Substitutions in a nanobody directed at an archaeal CRM domain

The site on this archaeal CRM domain-containing protein poses a problem of mixed chemistry. Its helices place hydrophobic side chains beside acidic and basic ones, so a binder must cover nonpolar surface while accommodating charges of both signs. All structures and outcomes here are computed rather than measured, with changes in binding inferred from how a structure prediction model rates each variant's interface.

Target sequence: MMDKVVLGRLALDIPVSVQVGKNGISDALLKELGILLKKRKLIKVRLLRSFLGTSEKKETIEHLATVTQSQVVFARGNTFALYREKL

Starting nanobody sequence: QVQLVESGGGSVQAGGSLRLSCAASGQTSSVKVYGWFRQAPGKEREGVAALRVIGGEAYYADSVKGRFTVSLDNAKNTVYLQMNSLKPEDTALYYCAAFVLRRDAGGGLEIISYWGQGTQVTVSA

The predicted pose of the binder on its target:
């Protein structure tokens, strides 16, 4: 398993791939995240203000990591990165 | 591809210092992060230090903060790990690694890692 110290540094050099907005955490979003993690292993997600007005940031990040079977390797502001090594 | 060759390992008494070197060759301009890892017998390999090539930002595992320093000599494509105040617990096989971000054919972004063979560090009481 790749170390979080390295992955968090790598996350600084990738663009945001997924944004979570007013539609929240839908089945479509979870499917998209799963596909992206399988393809890229490391993805960066931004929680938009339209989402955060109705939801807790910390709980959302932990929930998304759990349901996508991934690890949170970077969190700064409303942006976080998920890593999944298995393919 | 990136090739990595570690050197500088050896035996030292507790409290001593060692400097590990990692000579990188090949497509080194594509490397985003260099890392130092270690593996003690019977334990999982763990990250020790990482250096972001752009900007020079360094990060360390809590167990080595204040004692170890990672650096890069761009002219020589050589990464160093300066290890001071060594403890028996630092005994391990130390690996250098290079991490590259690559876009695959489907437009995905993936992490490619390259690893050296390792250099042994033994710290005696």
């Amino acid at each position: 398993m790749m170390d979080k110290v390295v992955l968090g540094r790598l996350a600084l050099d990738i663009p945001v791939s997924v944004q979570v907005g007013k539609n929240g955490i839908s089945d479509a979003l979870l499917k998209e995240l799963g596909i992206l993690l399988k393809k890229r292993k490391l993805i960066k997600v931004r929680l938009l203000r339209s989402f955060l007005g109705t939801s807790e940031k910390k709980e959302t990040i932990e929930h998304l990591a759990t349901v996508t079977q991934s690890q949170v390797v970077f969190a700064r502001g409303n942006t976080f990165a998920l890593y999944r090594e298995k393919l | 591809q990136v090739q990595l060759v570690e050197s500088g390992g050896g035996s030292v008494q507790a409290g001593g210092s060692l400097r590990l070197s990692c000579a990188a060759s090949g497509q080194t301009s594509s490397v985003k992060v260099y890392g130092w890892f270690r593996q003690a017998p019977g334990k999982e390999r763990e990250g020790v230090a990482a250096l972001r090539v752009i900007g020079g930002e360094a990060y360390y595992a809590d167990s080595v903060k204040g004692r170890f320093t990672v650096s890069l000599d761009n002219a020589k494509n050589t990464v160093y790990l300066q290890m001071n105040s060594l403890k028996p617990e630092d005994t391990a096989l130390y690996y250098c690694a290079a991490f590259v971000l690559r876009r695959d054919a489907g437009g995905g972004l993936e992490i490619i890692s390259y690893w050296g063979q390792g250099t042994q560090v033994t710290v005696s009481a």

Numbering is sequential along each chain, with no antibody scheme applied. Residues belong to the binder unless assigned to the target. Each step modifies the current lead, initially the starting nanobody, and is compared with it.

1. E110→V + I111→D alters CDR3, where E110 has no steady contact and I111 packs against target M2, L10, L42 and Y83. The variant ranks worse and is dropped. The model cannot place it with confidence. Putting a carboxylate in a hydrophobic patch is the likelier cause, although the substitutions are not separated.

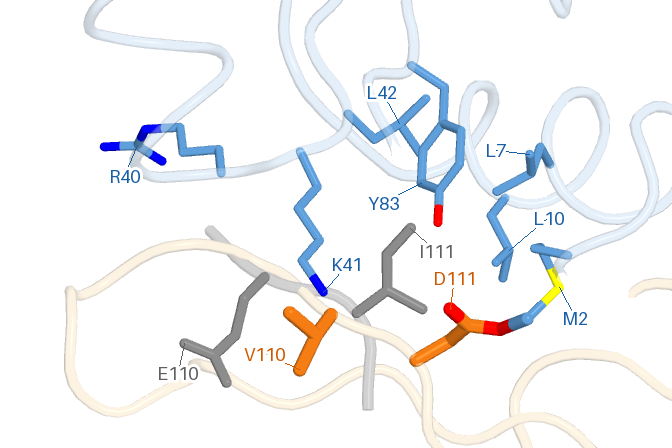
E110→V + I111→D near target M2, L10, L42 and Y83, with old side chains gray, new ones orange and target residues blue. The close-ups each come from a single predicted structure, whose polar contacts are dashed; the text follows the consensus of the predictions, so the two can differ.

2. E57→Q + L101→Y changes a CDR2 residue that grazes target R9 and L12 and a CDR3 residue resting on target L10 and D13. The pair is expected to reduce affinity and is set aside. No reliable complex emerges. Tyrosine may fit the leucine's space poorly, or the acid near target R9 may be missed.

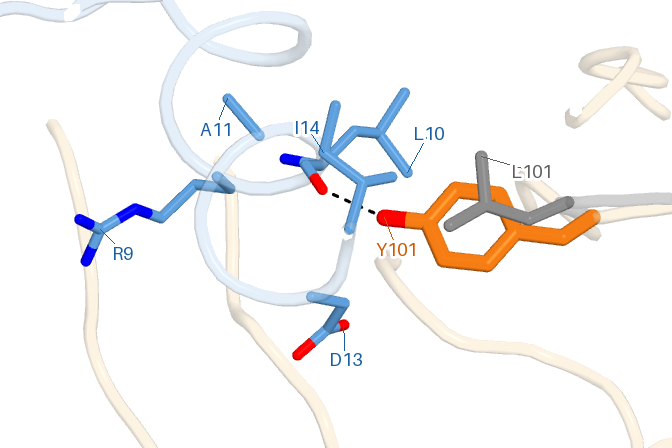
L101→Y beside target L10, D13 and I14.

3. In R52→E + G108→T, the CDR2 arginine packs on target L12 and forms a salt bridge with target D13, while the CDR3 glycine only brushes target K39 and R40. This design ranks worse and is not kept. Its binding mode is uncertain, but charge reversal plausibly turns attraction to target D13 into repulsion.

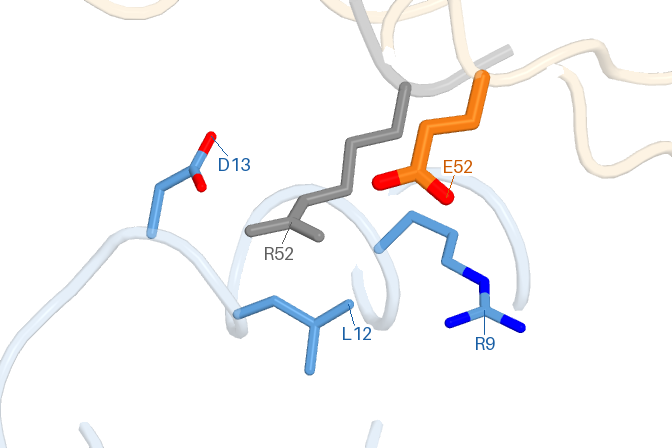
R52→E with target R9, L12 and D13.

4. L101→A shortens the side chain lying against target L10 and D13. Affinity is predicted to fall, so leucine stays. The model finds no dependable pose. This single substitution shows that L101 matters, probably because a methyl group cannot cover the same surface.

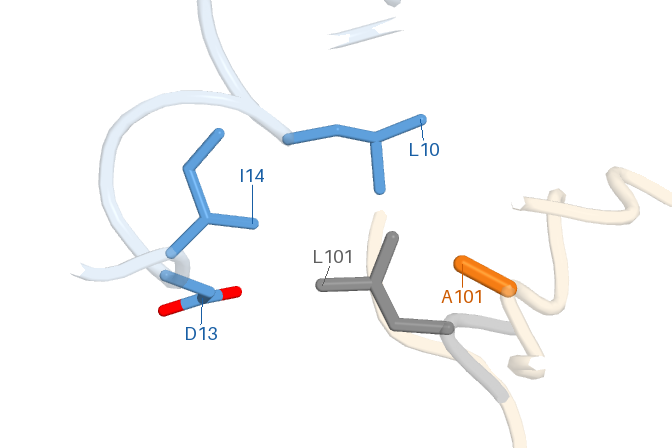
L101→A next to target L10, D13 and I14.

5. R52→K + I111→K puts lysine in place of both the salt-bridge partner of target D13 and the isoleucine on target M2, L10, L42 and Y83. The result ranks worse and is discarded. The complex is again poorly defined. Burying a charge at position 111 is probably costly, and lysine may also be an imperfect stand-in for arginine.

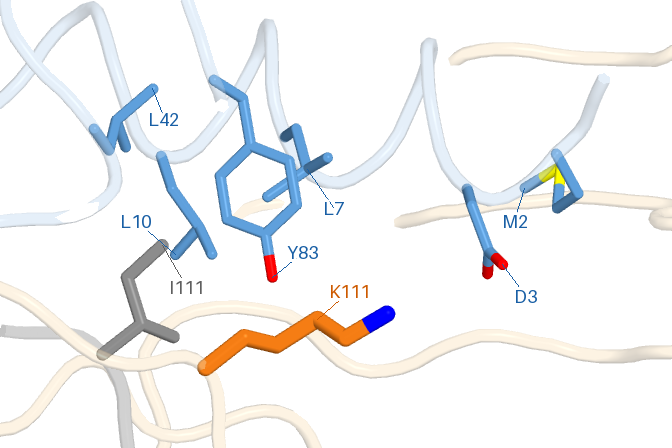
I111→K among target M2, L10, L42 and Y83.

6. Y59→N + I111→L replaces a CDR2 tyrosine packed on target R9 and the isoleucine in the same hydrophobic patch. The variant ranks far better and becomes the current lead. N59 stays against target R9 and adds a hydrogen bond to the backbone of target V5. L111 leaves target M2, keeps the rest of the patch and gains a backbone-to-backbone hydrogen bond with target R40. Elsewhere, E57 forms a salt bridge with target R9. The compact amide may let CDR2 seat more snugly, but this step alone cannot assign credit.

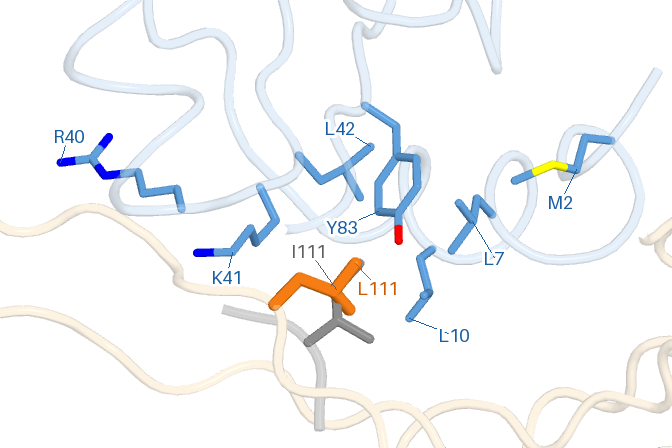
I111→L with target M2, L10, R40, L42 and Y83.

7. V33→D + L101→D introduces acids at a CDR1 valine touching target L10 and at the leucine that now rests on target I14. A large loss of affinity is expected, and the lead stands. No trustworthy pose is obtained. Both carboxylates would probably shed water against nonpolar partners with little compensation.

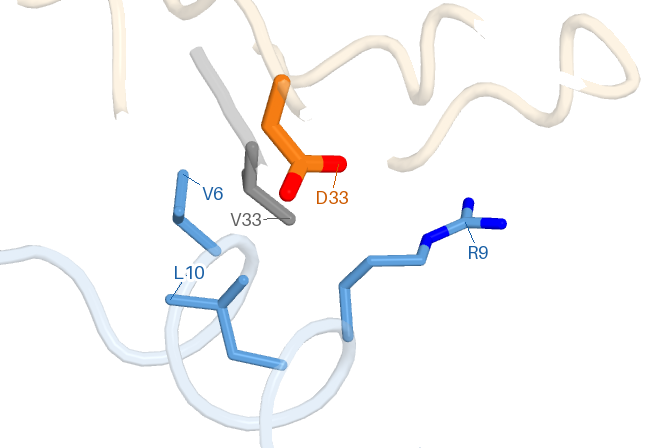
V33→D near target V6, R9 and L10.

8. L101→S + L109→F exchanges two CDR3 leucines that both contact target I14. The design ranks far worse and is abandoned. F109 still reaches target I14, whereas S101 has no steady partner, and the salt bridge from E57 to target R9 disappears. Serine may be too small, as alanine appears to be, though phenylalanine could contribute to the decline.

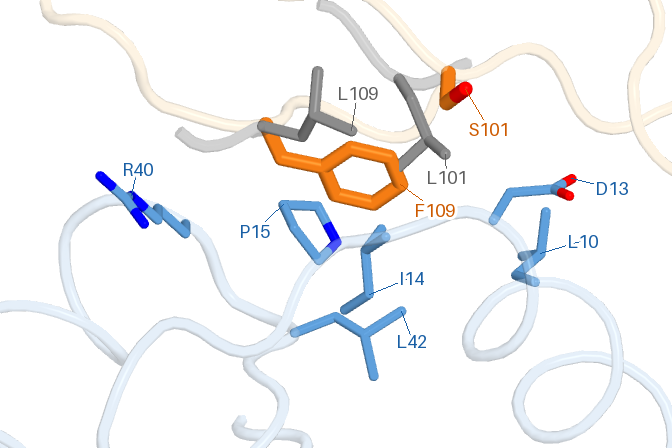
L101→S + L109→F around target L10, D13, I14 and R40.

9. R52→K + L111→I alters the arginine paired with target D13 and the leucine that packs on target L10, L42 and Y83 and bonds to the backbone of target R40. The combination ranks far worse and is not adopted. K52 keeps the salt bridge and touches target L12. I111 contacts target M2 and L10 but loses the backbone bond, while D104 loses its salt bridge with target K39. These contacts do not reveal which substitution is responsible.

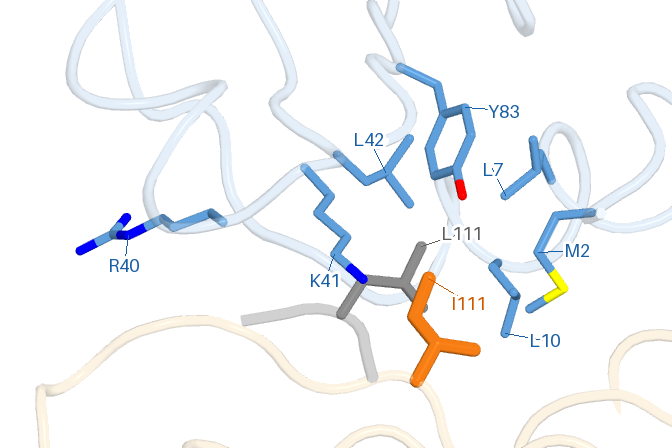
L111→I beside target M2, L10, R40 and L42.

10. K32→M + L101→I changes a CDR1 lysine at the fringe of target L10 and the leucine on target I14. Predicted affinity drops sharply, and neither substitution is retained. The model settles on no clear arrangement. Isoleucine branches closer to the backbone, so shape may matter at position 101, but K32→M could equally be responsible.

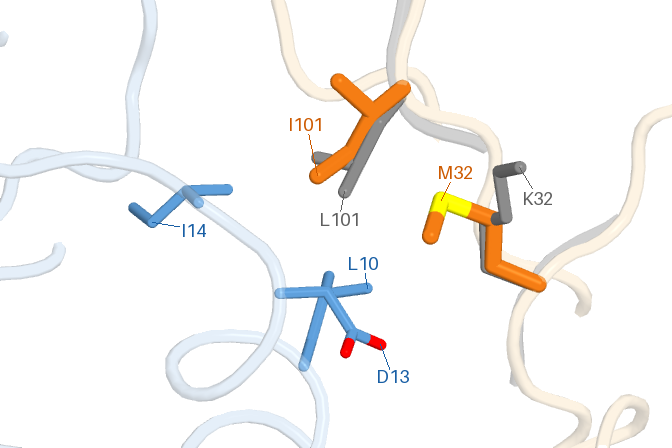
K32→M + L101→I near target L10, D13 and I14.

11. L111→I alone revisits the leucine that contacts target L10, L42, Y83 and the R40 backbone. It ranks better and becomes the current lead. I111 packs on target M2, L10 and L42, and R52 gains a hydrogen bond to the backbone of target L12, which may offset the contacts lost. The lead now differs from the start only by Y59→N, so that substitution accounts for the gain in step 6. The comparison also implicates R52→K in the decline at step 9.

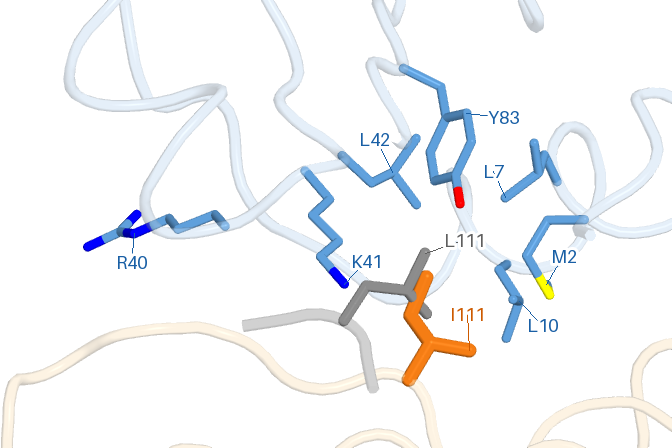
L111→I with target M2, L10, L42 and Y83.

12. R52→L + G106→Y replaces the arginine engaging target L12 and D13, along with a CDR3 glycine whose backbone bonds to target K39. The pair is expected to reduce affinity greatly and is dropped. L52 still packs on target L12 but makes neither the salt bridge nor the hydrogen bond, and Y106 only skims target K39. Losing polar anchors in both loops probably explains the decline.

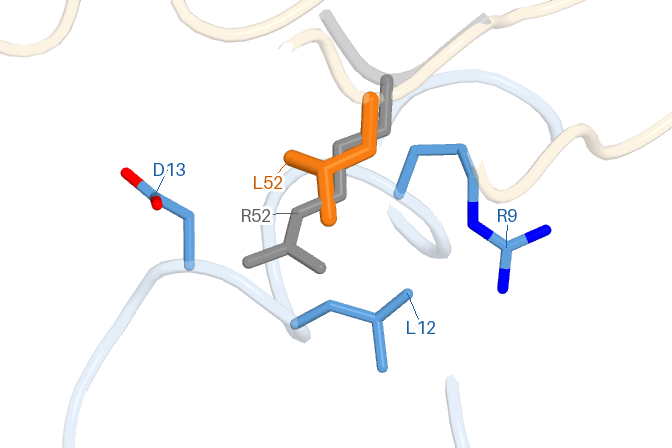
R52→L facing target R9, L12 and D13.

13. R52→P + L109→I again changes the partner of target L12 and D13, together with the leucine now lying against target R40. The variant ranks far worse, leaving the lead unchanged. Its placement is unresolved. Proline lacks arginine's charge and hydrogen-bond donors and may distort CDR2, which leaves the role of I109 unclear.

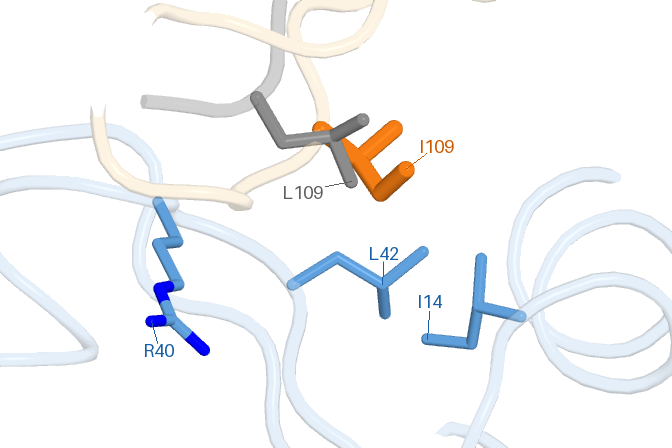
L109→I near target I14, R40 and L42.

14. V33→L + A50→Q enlarges two small residues, the valine on target R9 and L10 and the CDR2 alanine on target V5 and V6. Much weaker binding is predicted, and both are discarded. L33 additionally reaches target V6, but Q50 makes only glancing contact. Framework residues F37 and G47 lose target D3, and R52 loses its bond to the target L12 backbone. The added bulk probably pushes the helix out of position.

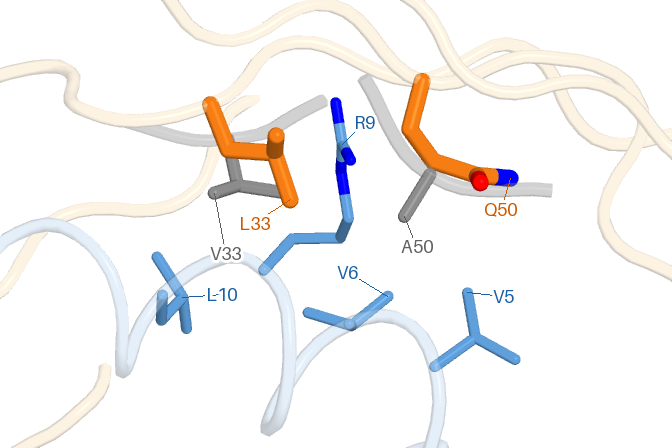
V33→L + A50→Q against target V5, V6, R9 and L10.

15. R52→K + G107→T modifies the arginine at target L12 and D13 and a CDR3 glycine loosely adjoining target K39 and R40. It ranks far worse and is not carried forward. K52 preserves the salt bridge but not the hydrogen bond to the target L12 backbone. T107 adds no firm contact, and G106 releases target K39. Together with step 9, this suggests that arginine's broad guanidinium group supplies more than charge, though threonine may also disturb CDR3.

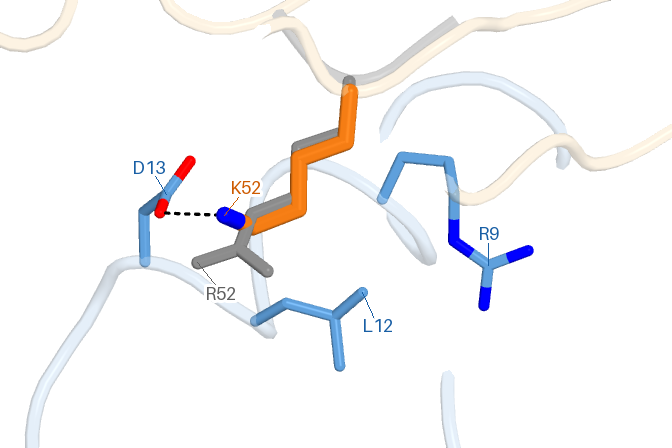
R52→K with target R9, L12 and D13.

16. G106→W + G107→W substitutes the glycine bonded to target K39 and its neighbor at the edge of target K39 and R40. The design ranks worse and is set aside. W106 has no steady contact, and W107 hardly reaches target K39. The rings apparently cost a backbone hydrogen bond without finding a surface to cover.

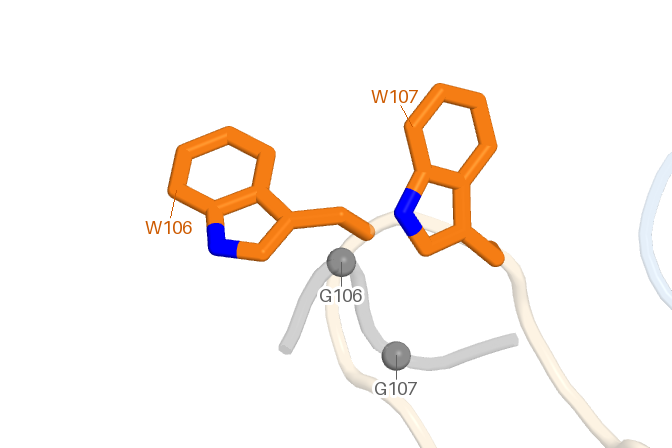
G106→W + G107→W, with the old binder laid onto the new pose and no target residue near enough to draw.

17. I54→A + R103→N changes a CDR2 residue with no steady contact and a CDR3 arginine close to the like-charged target R40. The pair is expected to enhance affinity and joins the current lead. A54 remains uninvolved, while N103 forms a hydrogen bond with target R40. L109 gains a backbone-to-backbone bond with target K39 as G106 gives up its own. Replacing repulsion with a hydrogen bond is the likely benefit, although I54→A is not tested separately.

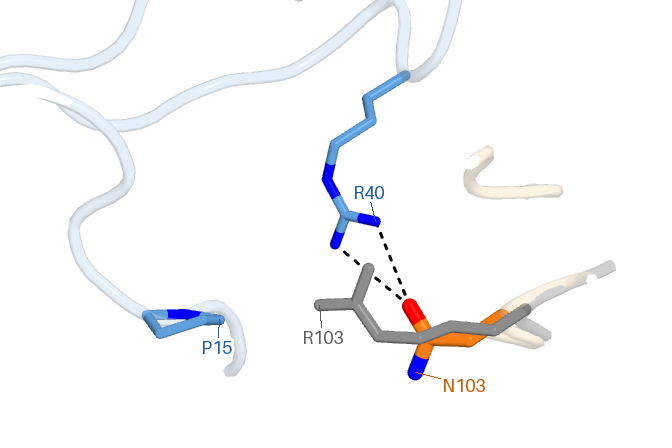
R103→N beside target P15 and R40.

18. N103→D + G107→W alters two residues hydrogen-bonded to target R40, the glycine through its backbone. The variant ranks far worse, so the lead is unchanged. D103 forms no steady contact despite its complementary charge, and W107 merely grazes target K39. L109 also loses its hold on target K39 and R40. Tryptophan may disrupt a loop shape that depends on glycine, but the aspartate's share is unknown.

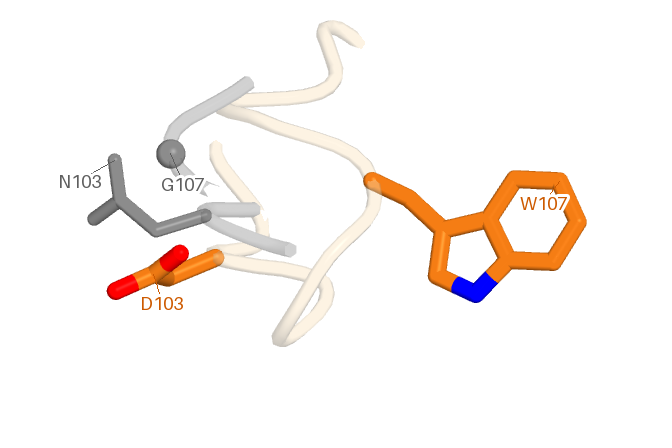
N103→D + G107→W, with the old binder superposed on the new pose and no target residue within drawing range.

19. D104→L + G108→Y replaces a CDR3 aspartate that now lacks a steady contact and the glycine bordering target K39 and R40. This design ranks better and becomes the current lead. L104 finds no steady partner, but Y108 packs on target K39 and G106 regains its bond to that lysine, while I111 loses target L10. An aromatic ring suits lysine's long aliphatic stem and may explain the gain, though neither substitution is isolated.

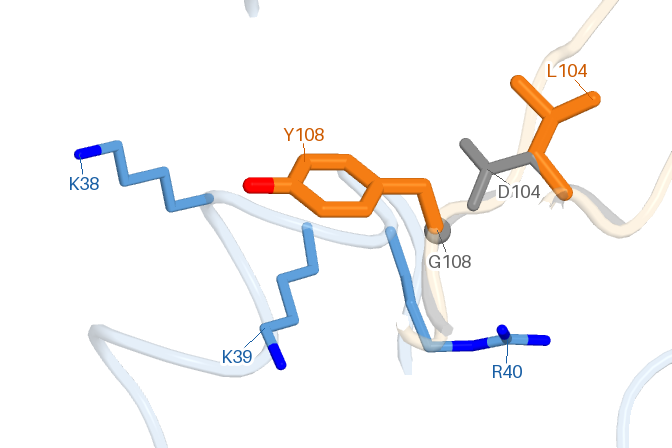
D104→L + G108→Y near target K38, K39 and R40.

The best design overall carries I54→A + Y59→N + R103→N + D104→L + G108→Y. It ranks far better than the start, and its interface is predicted with confidence.

Final nanobody sequence: QVQLVESGGGSVQAGGSLRLSCAASGQTSSVKVYGWFRQAPGKEREGVAALRVAGGEANYADSVKGRFTVSLDNAKNTVYLQMNSLKPEDTALYYCAAFVLRNLAGGYLEIISYWGQGTQVTVSA

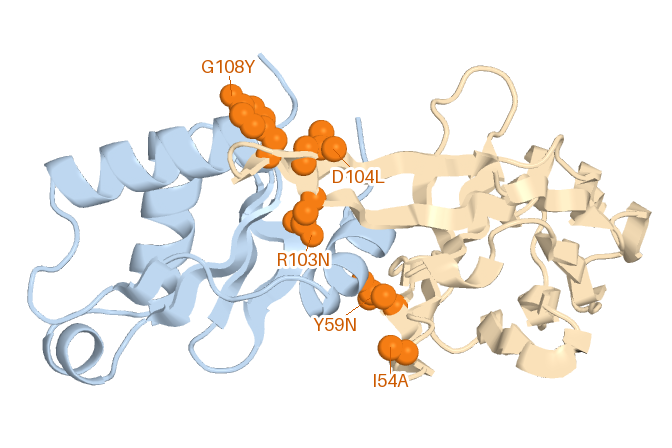
The final complex, with the target pale blue, the binder pale orange and side chains that differ from the start as orange spheres.

The predictions favor a binder that lays closely fitted nonpolar side chains along the target's first helix. V33, F37, A50, F99, L101 and I111 together cover target M2, V5, V6 and L10, and the G47 backbone bonds to target D3. Positions 33 and 50 appear to need small residues, position 101 leucine, and position 111 an aliphatic residue, preferably isoleucine. Two polar side chains have the clearest support: asparagine at 59, which reaches the backbone of target V5, and arginine at 52, which engages both target D13 and the backbone of target L12.

At target K39 and R40, the favored CDR3 offers a neutral hydrogen-bonding residue at 103, glycines at 106 and 107, leucine at 109 and an aromatic ring at 108, although this evidence comes from paired substitutions. The predictions disfavor charges on the hydrophobic contacts, extra bulk against the helix or at positions 106 and 107, a positive charge beside target R40, and replacement of R52, even by lysine.